A glutamate on one of the target's helices lies where the binder's CDR1 and CDR3 loops meet, touched by the first and hydrogen-bonded to the second. It belongs to an ArnR1-like winged helix-turn-helix domain-containing protein from a Candidatus Bathyarchaeota archaeon, and the site around it is mostly helical and rich in charged side chains. The binder is a nanobody of 115 residues.

Target sequence: MVPKKMKRRSKLEIYLDILEAVSKTGKLTHIGNMANLSWKDAVKHLEFLKNKGFVETVKTGNGREEYKLTQKGYEALETLQKITDALAPKLTY

Starting nanobody: EVQLVESGGGLVQTGDSLRLSCAASGSDLILVLMAWFRQAPGKQRELVARVYLLGTTEYADFAKVRFTISRDTAKQTVYLQMSSLRPEDTAVYYCAVKSFLRWYWGQGTQVTVSS

Co-folded model of the target and the binder:
Amino acid sequence: MVPKKMKRRSKLEIYLDILEAVSKTGKLTHIGNMANLSWKDAVKHLEFLKNKGFVETVKTGNGREEYKLTQKGYEALETLQKITDALAPKLTY
Amino acid sequence: EVQLVESGGGLVQTGDSLRLSCAASGSDLILVLMAWFRQAPGKQRELVARVYLLGTTEYADFAKVRFTISRDTAKQTVYLQMSSLRPEDTAVYYCAVKSFLRWYWGQGTQVTVSS
Repeated sequence: MVPKKMKRRSKLEIYLDILEAVSKTGKLTHIGNMANLSWKDAVKHLEFLKNKGFVETVKTGNGREEYKLTQKGYEALETLQKITDALAPKLTY
Repeated sequence: EVQLVESGGGLVQTGDSLRLSCAASGSDLILVLMAWFRQAPGKQRELVARVYLLGTTEYADFAKVRFTISRDTAKQTVYLQMSSLRPEDTAVYYCAVKSFLRWYWGQGTQVTVSS
């Protein structure tokens, strides 16, 4: 029986949330907040995703570094949406 | 916060077509899973169709031939084109969005198909 409290996310669910957050904002603090991650964990996961080619960094006009999804990143996001939806427990809608 | 507003429901006759629209608002809605569900009296809410962020669609068996889901990403709007309507399609139709592992629901629009 799943308790009312939010359970720990699987790694796939965490990456889904990070990729969705990057699709909405390039700013590290915003990505962490949206994906419900500490700054340290967000940096760790973003660097992993960057090394795998799902995410890239770009410089803004004021020299700040912002994150963006690559095409591979968008494809990964859709694939994770399908997988997590397919593997979700039966839900009351 | 996500807000969903359905429109396009109504009373129609068997064989008619209807197009449902759902306008989504909120900065969080770009590139999310969008879907239509329905709930007939005395039955559980059931999936009709869904569309993923890159445009891949999936349909319930009863909807595969007669219904088409589509979306306009720029307008954050999802559509359900229903054709060859039957009395058993009578239900409240709900627009839904899944974002950050949570479903967000509209208030629903009534579709009634008379004989």

All structures and outcomes here are computed predictions, and none comes from an experiment. Residues are numbered sequentially along each chain, not by an antibody scheme, which makes that glutamate the target's E20. Edits are always in the binder, and each trial is made on, and compared with, the best design so far.

Q: L53 in CDR2 rests against the target's Y74. What does L53→D do?

A: It is predicted to impair binding severely. The binder can no longer be placed with confidence, so there are no new contacts to read. Aspartate probably suits this spot poorly because it takes nonpolar surface away from the tyrosine and brings negative charge near the target's E78.

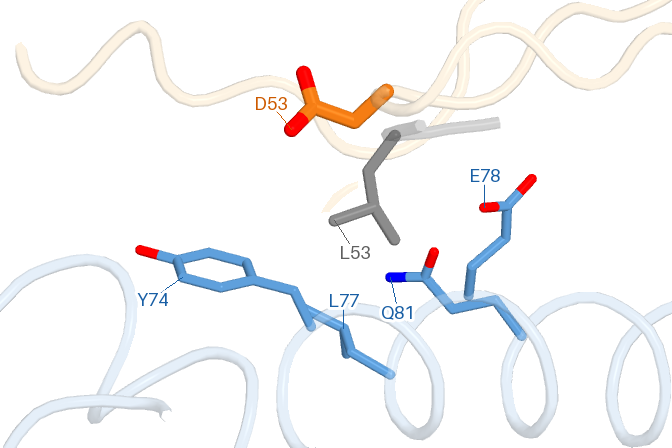
L53→D beside target Y74, L77, E78 and Q81, with the old side chain gray, the new one orange and target residues blue. Dashes in these pictures mark polar contacts in a single prediction; the text goes by what most predictions agree on, which may be fewer bonds.

Q: L31 in CDR1 has no steady contact with the target. Does L31→F make a difference?

A: Predicted binding stays about the same. The phenylalanine finds no lasting partner either, which may be why it is tolerated. Elsewhere, binder L101 loses touch with target R9. The edit is not kept.

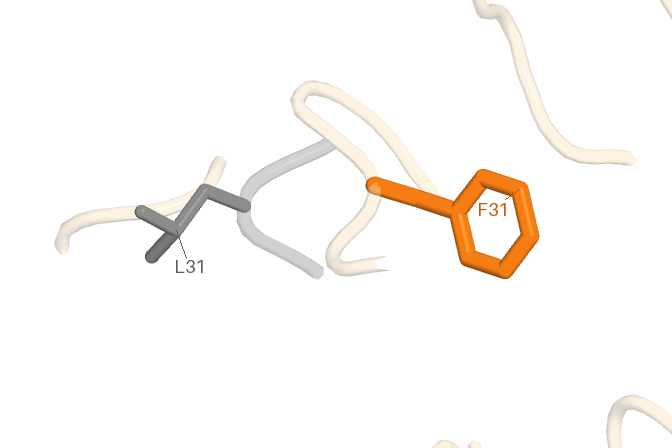
L31→F, with the old binder laid onto the new pose and no target residue near enough to draw.

Q: L33 in CDR1 touches target Q81. How does L33→Y fare?

A: Binding is predicted to be essentially unchanged. The tyrosine keeps Q81 and hydrogen-bonds to target D85, while binder L53 gains a backbone hydrogen bond to Q81 and binder L101 reaches target L16. Extra contacts need not make a better design, and L33 stays.

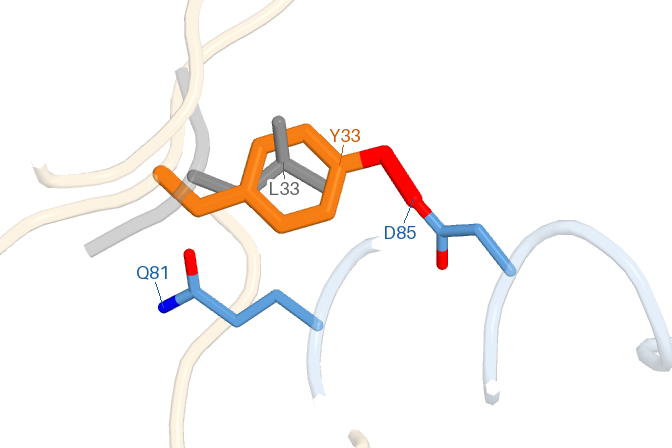
L33→Y with target Q81 and D85.

Q: In CDR3, K98 forms a salt bridge with target D85, and L101 lies against target R9, E13 and D17. What follows from K98→G/L101→F?

A: The pair is predicted to impair binding greatly, and no reliable pose emerges. Glycine removes the salt bridge and may loosen the loop, while phenylalanine may crowd its neighbors. Either could be responsible.

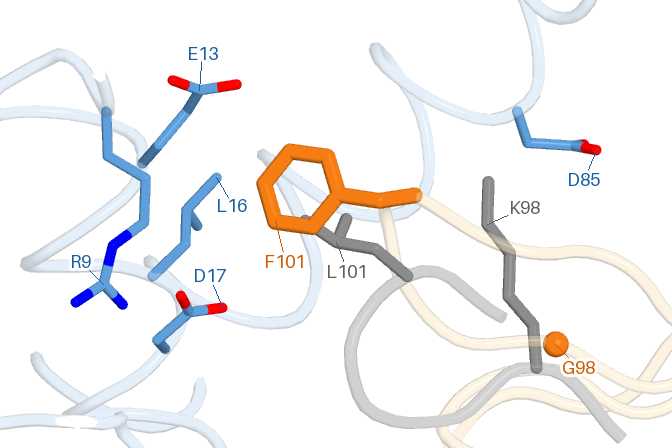
K98→G/L101→F with target R9, E13, L16, D17 and D85.

Q: What if K98, the partner of target D85, changes alone, as K98→M?

A: Little changes in predicted binding. Methionine only grazes target Q81 and D85. Binder I30 picks up target S23, and binder L101 lets go of target R9 and D17. The salt bridge thus seems dispensable, so its loss alone is unlikely to explain the previous trial. K98 is retained.

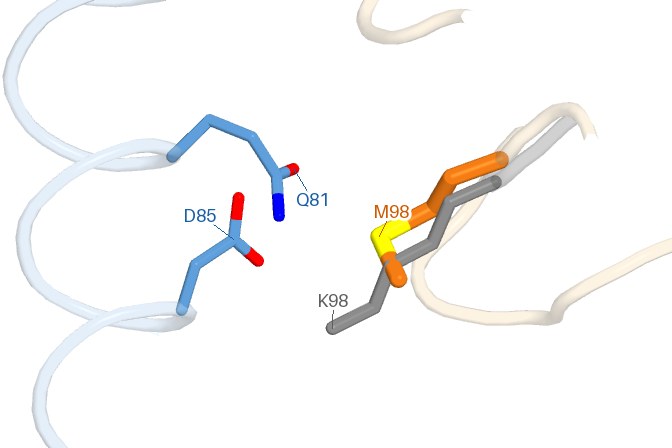
K98→M with target Q81 and D85.

Q: L54 in CDR2 contacts target Y74, E75 and E78, with a backbone hydrogen bond to E78. F100 in CDR3 lies across target D17, E20, A21, K24 and M34, with a backbone hydrogen bond to E20. What comes of L54→Q/F100→H?

A: A large loss of binding is predicted, with no trustworthy placement of the binder. Both edits put polar groups where nonpolar side chains cover a target helix. That plausibly weakens the packing, though their effects cannot be separated.

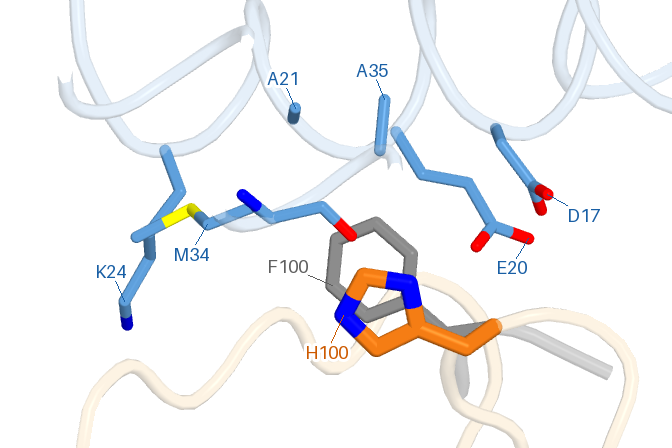
F100→H with target D17, E20, A21, K24, M34 and A35.

Q: R50 in CDR2 only brushes target D85, while L54 sits on target Y74, E75 and E78. What about R50→Y/L54→G?

A: These edits are predicted to impair binding sharply, leaving the pose uncertain. Glycine gives up the leucine's packing, and tyrosine removes a positive charge near an acidic surface. Either or both may matter.

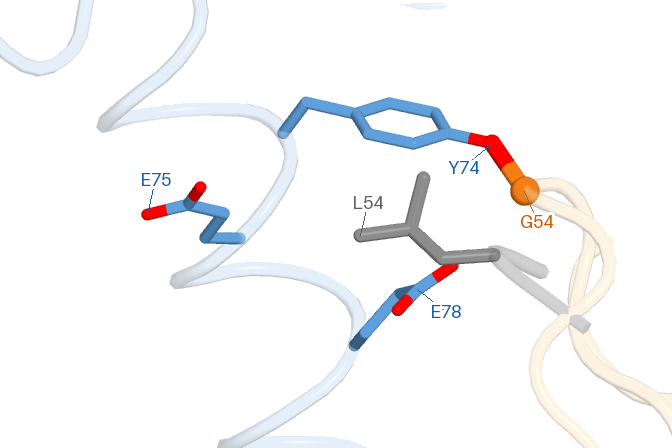
L54→G with target Y74, E75 and E78.

Q: Y52 in CDR2 lies along target E78, Q81 and K82, and W103 in CDR3 meets target Y93. How does the design respond to Y52→H/W103→R?

A: Predicted binding falls steeply, and the complex has no dependable structure. Two broad aromatic side chains give way to a smaller ring and a flexible charged chain, so lost packing is a reasonable guess.

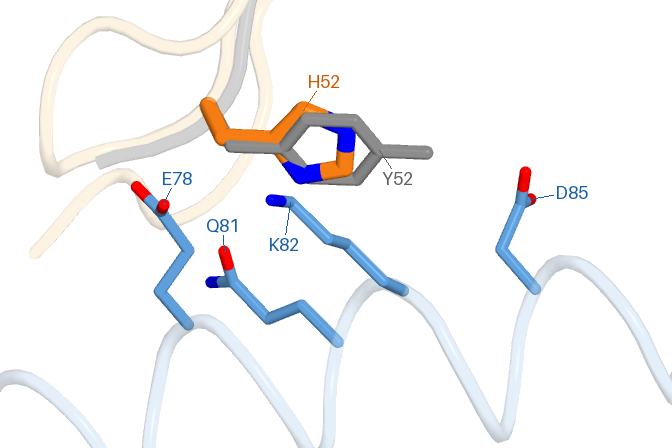
Y52→H, laid onto the earlier design's pose, with target E78, Q81, K82 and D85.

Q: L54→I keeps the size and nonpolar character of the side chain on target Y74, E75 and E78. Does its shape matter?

A: It appears to, since the edit is predicted to impair binding. Isoleucine holds Y74 and E78 but loses E75 and the backbone hydrogen bond to E78. Binder T56 shifts its packing from target K82 to E78, binder E58 gains a salt bridge with K82, and binder L101 trades target R9 and D17 for L16. Branching next to the backbone may seat CDR2 less well on the helix.

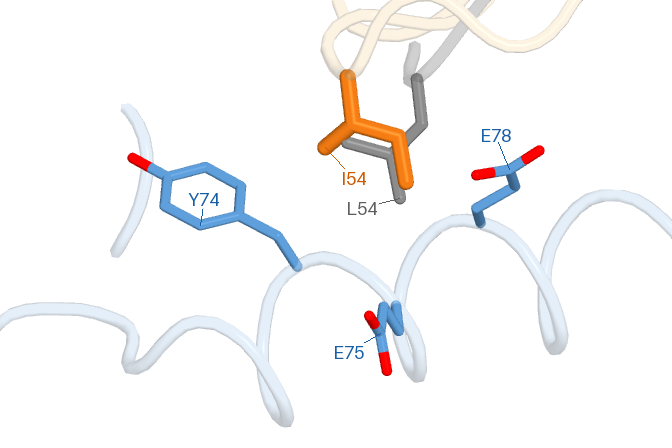
L54→I with target Y74, E75 and E78.

Q: D28 in CDR1 touches target K24, and W103 leans on target Y93. What is the effect of D28→E/W103→K?

A: Binding is predicted to be badly impaired, and no pose is convincing. Losing the tryptophan is the more drastic chemical change, and both pairs that remove it fare poorly, but neither isolates it.

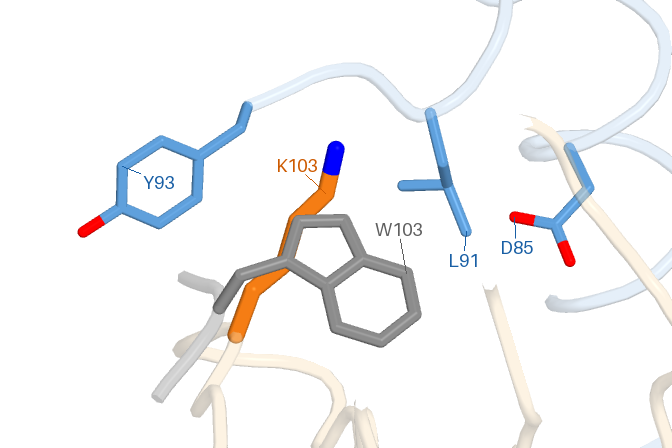
W103→K with target D85, L91 and Y93.

Q: L53 meets target Y74, and L101 meets target R9, E13 and D17. What happens with L53→W/L101→I?

A: This combination is predicted to impair binding heavily, with the binder's position left unresolved. Tryptophan may be too bulky beside Y74, or the branched isoleucine may disturb CDR3.

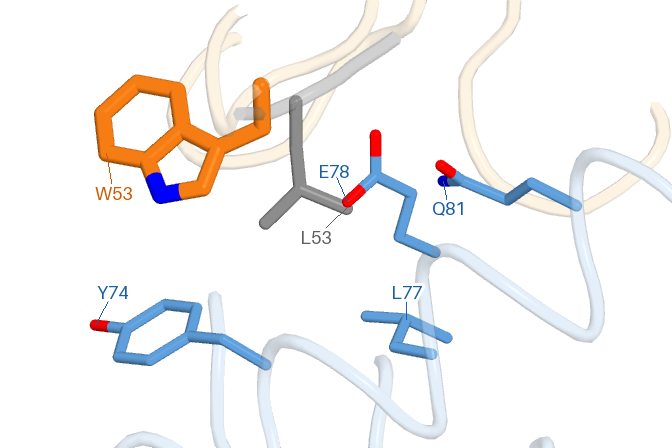
L53→W with target Y74, L77, E78 and Q81.

Q: Within CDR1, D28 contacts target K24 and L33 contacts target Q81. Where does D28→L/L33→W lead?

A: It leads to much weaker predicted binding and no credible pose. Leucine removes a negative charge beside the lysine, and tryptophan may overfill a space that accepts tyrosine. The trial cannot tell these apart.

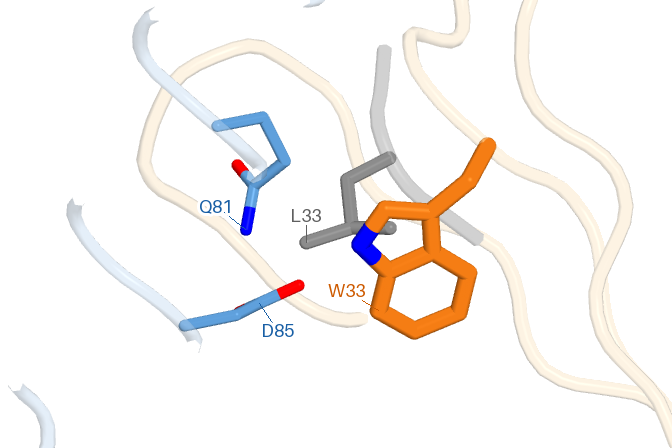
L33→W with target Q81 and D85.

Q: Back at the leucine touching target Y74, what does L53→I do?

A: It is predicted to leave binding much as it is. Isoleucine keeps Y74 and also reaches target L77 and E78. Position 53 seems to accept a change of branching that position 54 does not, but the edit is not adopted.

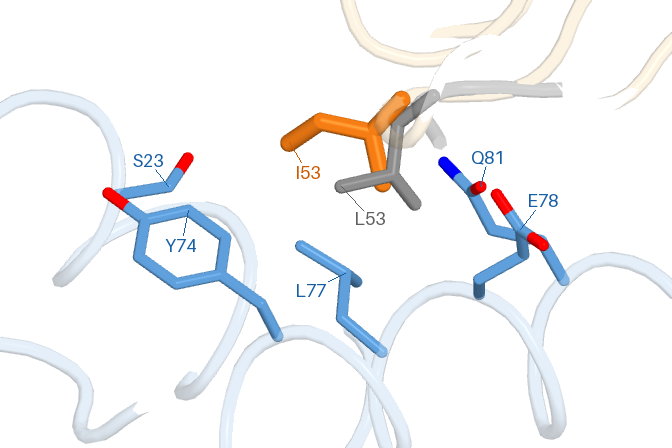
L53→I with target S23, Y74, L77, E78 and Q81.

Q: L53→I/L101→M repeats that edit and also replaces the leucine on target R9, E13 and D17. How do they do together?

A: Predicted binding again holds level. I53 makes the same contacts as in the previous trial, and methionine touches R9 and E13 but not D17. Its flexibility probably lets it stand in for leucine. The starting nanobody remains the best design so far.

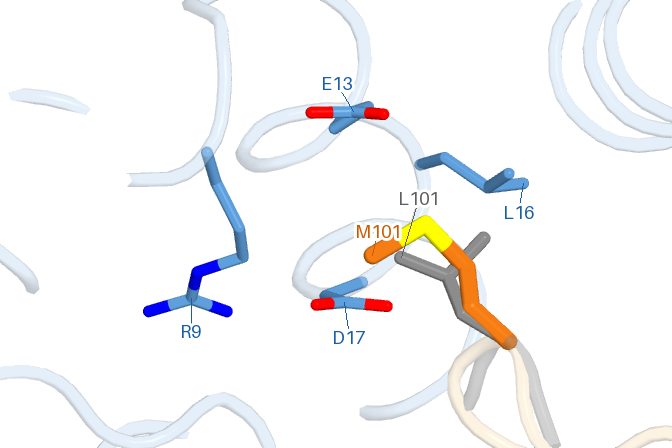
L101→M with target R9, E13, L16 and D17.

Q: V32 in CDR1 sits against target E20. What does V32→P bring?

A: The edit is predicted to improve binding. Proline keeps E20 and also touches target Q81, spanning two helical stretches of the site. Its ring restricts the backbone, which may hold CDR1 in a shape that fits. This becomes the best design so far.

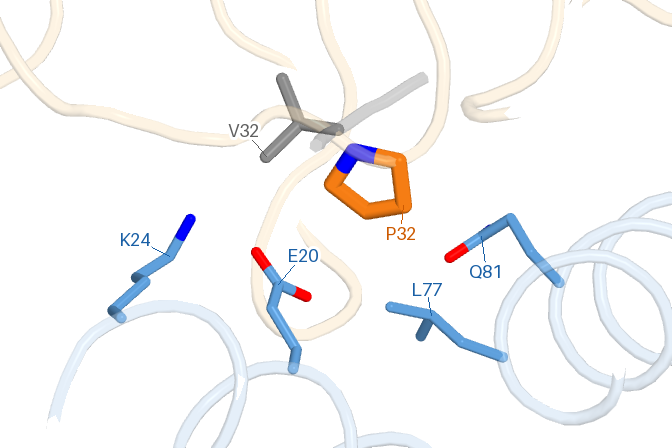
V32→P with target E20, K24, L77 and Q81.

Q: With P32 in place, T56 in CDR2 hydrogen-bonds to target E78. Does T56→S change anything?

A: No real change in binding is predicted. Serine hydrogen-bonds to target E78 and K82, and binder R50 gains a hydrogen bond to target Y93. The hydroxyl survives the edit, and threonine's methyl group seems to matter little. T56 stays.

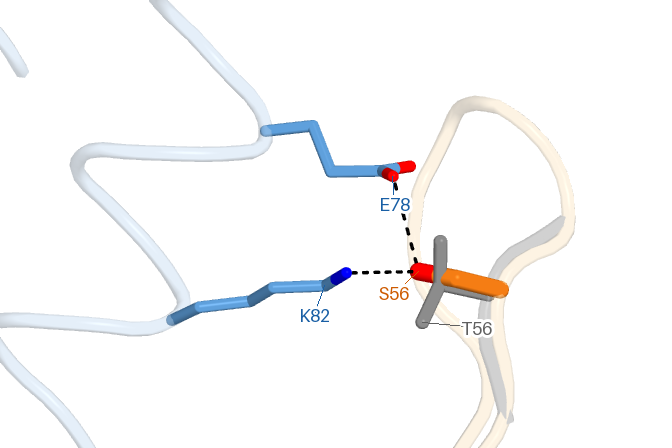
T56→S with target E78 and K82.

Q: In the best design so far, Y52 covers target E78, Q81 and K82 and hydrogen-bonds to target D85. How does Y52→D turn out?

A: It is predicted to impair binding drastically, and the binder finds no secure position. Aspartate is probably too short to replace the ring's packing, and its charge would sit between the acidic E78 and D85.

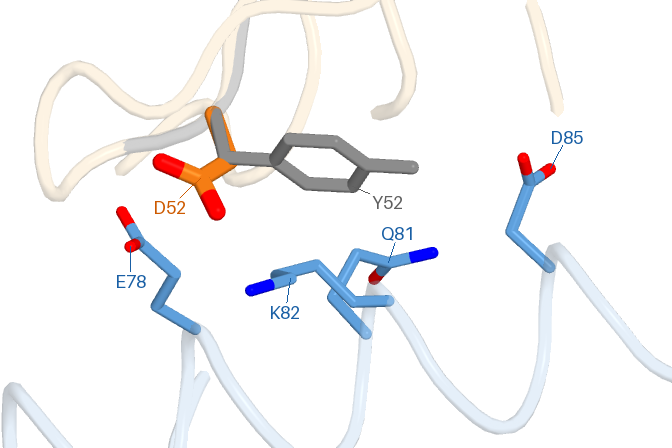
Y52→D, laid onto the earlier design's pose, with target E78, Q81, K82 and D85.

Q: Y52→K puts the opposite charge among the same target residues. What then?

A: Here too the predicted impairment is severe, with no reliable pose. Repulsion by the acids cannot explain both results. More likely the position needs tyrosine's flat, broad surface, which neither charged side chain supplies.

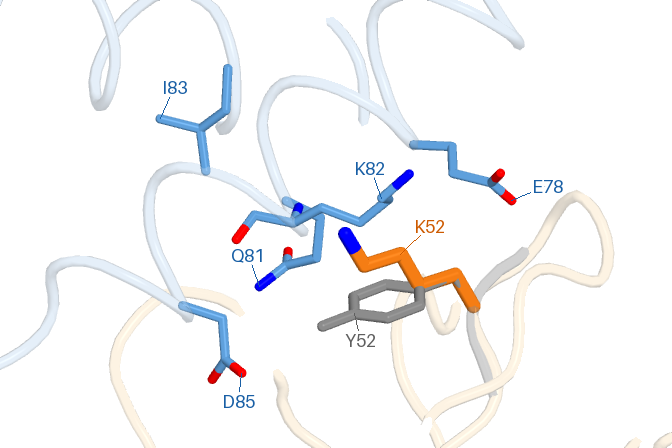
Y52→K, laid onto the earlier design's pose, with target E78, Q81, K82, I83 and D85.

Q: I30 in CDR1 touches target S23 and makes a backbone hydrogen bond to target K24, while L101 rests on target R9, E13 and D17. What results from I30→P/L101→Q?

A: Together they are predicted to improve binding, and both are kept. Proline preserves the earlier contacts and adds packing against K24. Glutamine lies against target E13 and L16 and hydrogen-bonds to D17 and the backbone of E13. Binder D28 gains a backbone hydrogen bond to K24. In exchange, binder Y52 loses its hydrogen bond to target D85, binder L53 its contact with target L77, and binder L54 its backbone hydrogen bond to target E78. Proline may stiffen CDR1 further, and glutamine may suit the polar patch better than leucine, but neither can be credited alone.

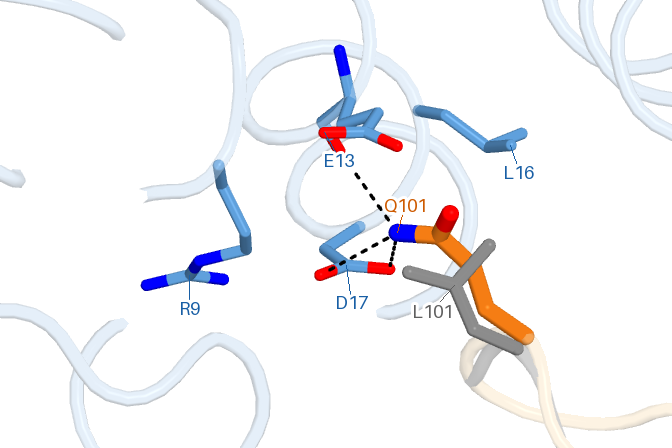
L101→Q with target R9, E13, L16 and D17.

The best design overall carries I30→P/V32→P/L101→Q. It is predicted to bind far better than the starting nanobody, and its interface is modelled with confidence.

Final sequence: EVQLVESGGGLVQTGDSLRLSCAASGSDLPLPLMAWFRQAPGKQRELVARVYLLGTTEYADFAKVRFTISRDTAKQTVYLQMSSLRPEDTAVYYCAVKSFQRWYWGQGTQVTVSS

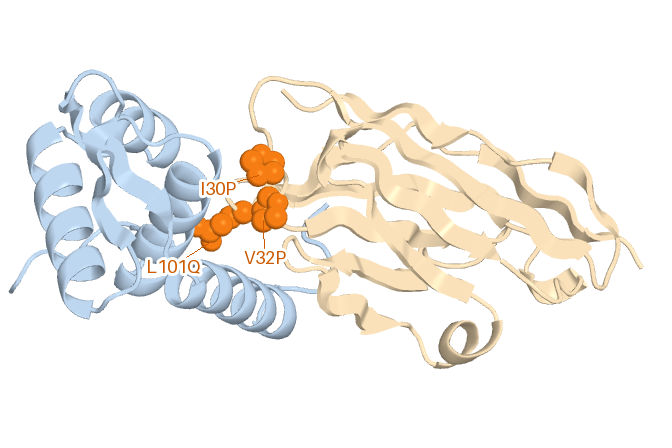
The whole final complex, with the target pale blue, the binder pale orange and the side chains that differ from the start as orange spheres.

Although this target's site is highly charged, the predictions favor a binder that covers its helices with nonpolar and aromatic side chains. In CDR2, that means tyrosine at 52 on target E78, Q81 and K82, leucine or isoleucine at 53 on target Y74, and leucine at 54 on target Y74, E75 and E78. Threonine or serine at 56 supplies a hydrogen bond to E78. In CDR1 they favor proline at 32, beside target E20. They also favor the pairing of proline at 30, on target S23 and K24, with glutamine at 101 in CDR3, hydrogen-bonded to target E13 and D17.

The favored design keeps binder F100 spread over the surface around target E20 and binder S99 hydrogen-bonded to that glutamate, though neither is tested alone. Binder R45 and W105 meet target Y93, and binder R50 and K98 form salt bridges with target D85, although methionine does about as well at 98.

The predictions argue against aspartate at binder position 53, either charge at 52, and isoleucine at 54. Glycine at 54 or 98, polar replacements for L54, F100 or W103, and tryptophan at 33 or 53 also call for caution, but the evidence against them comes only from paired edits.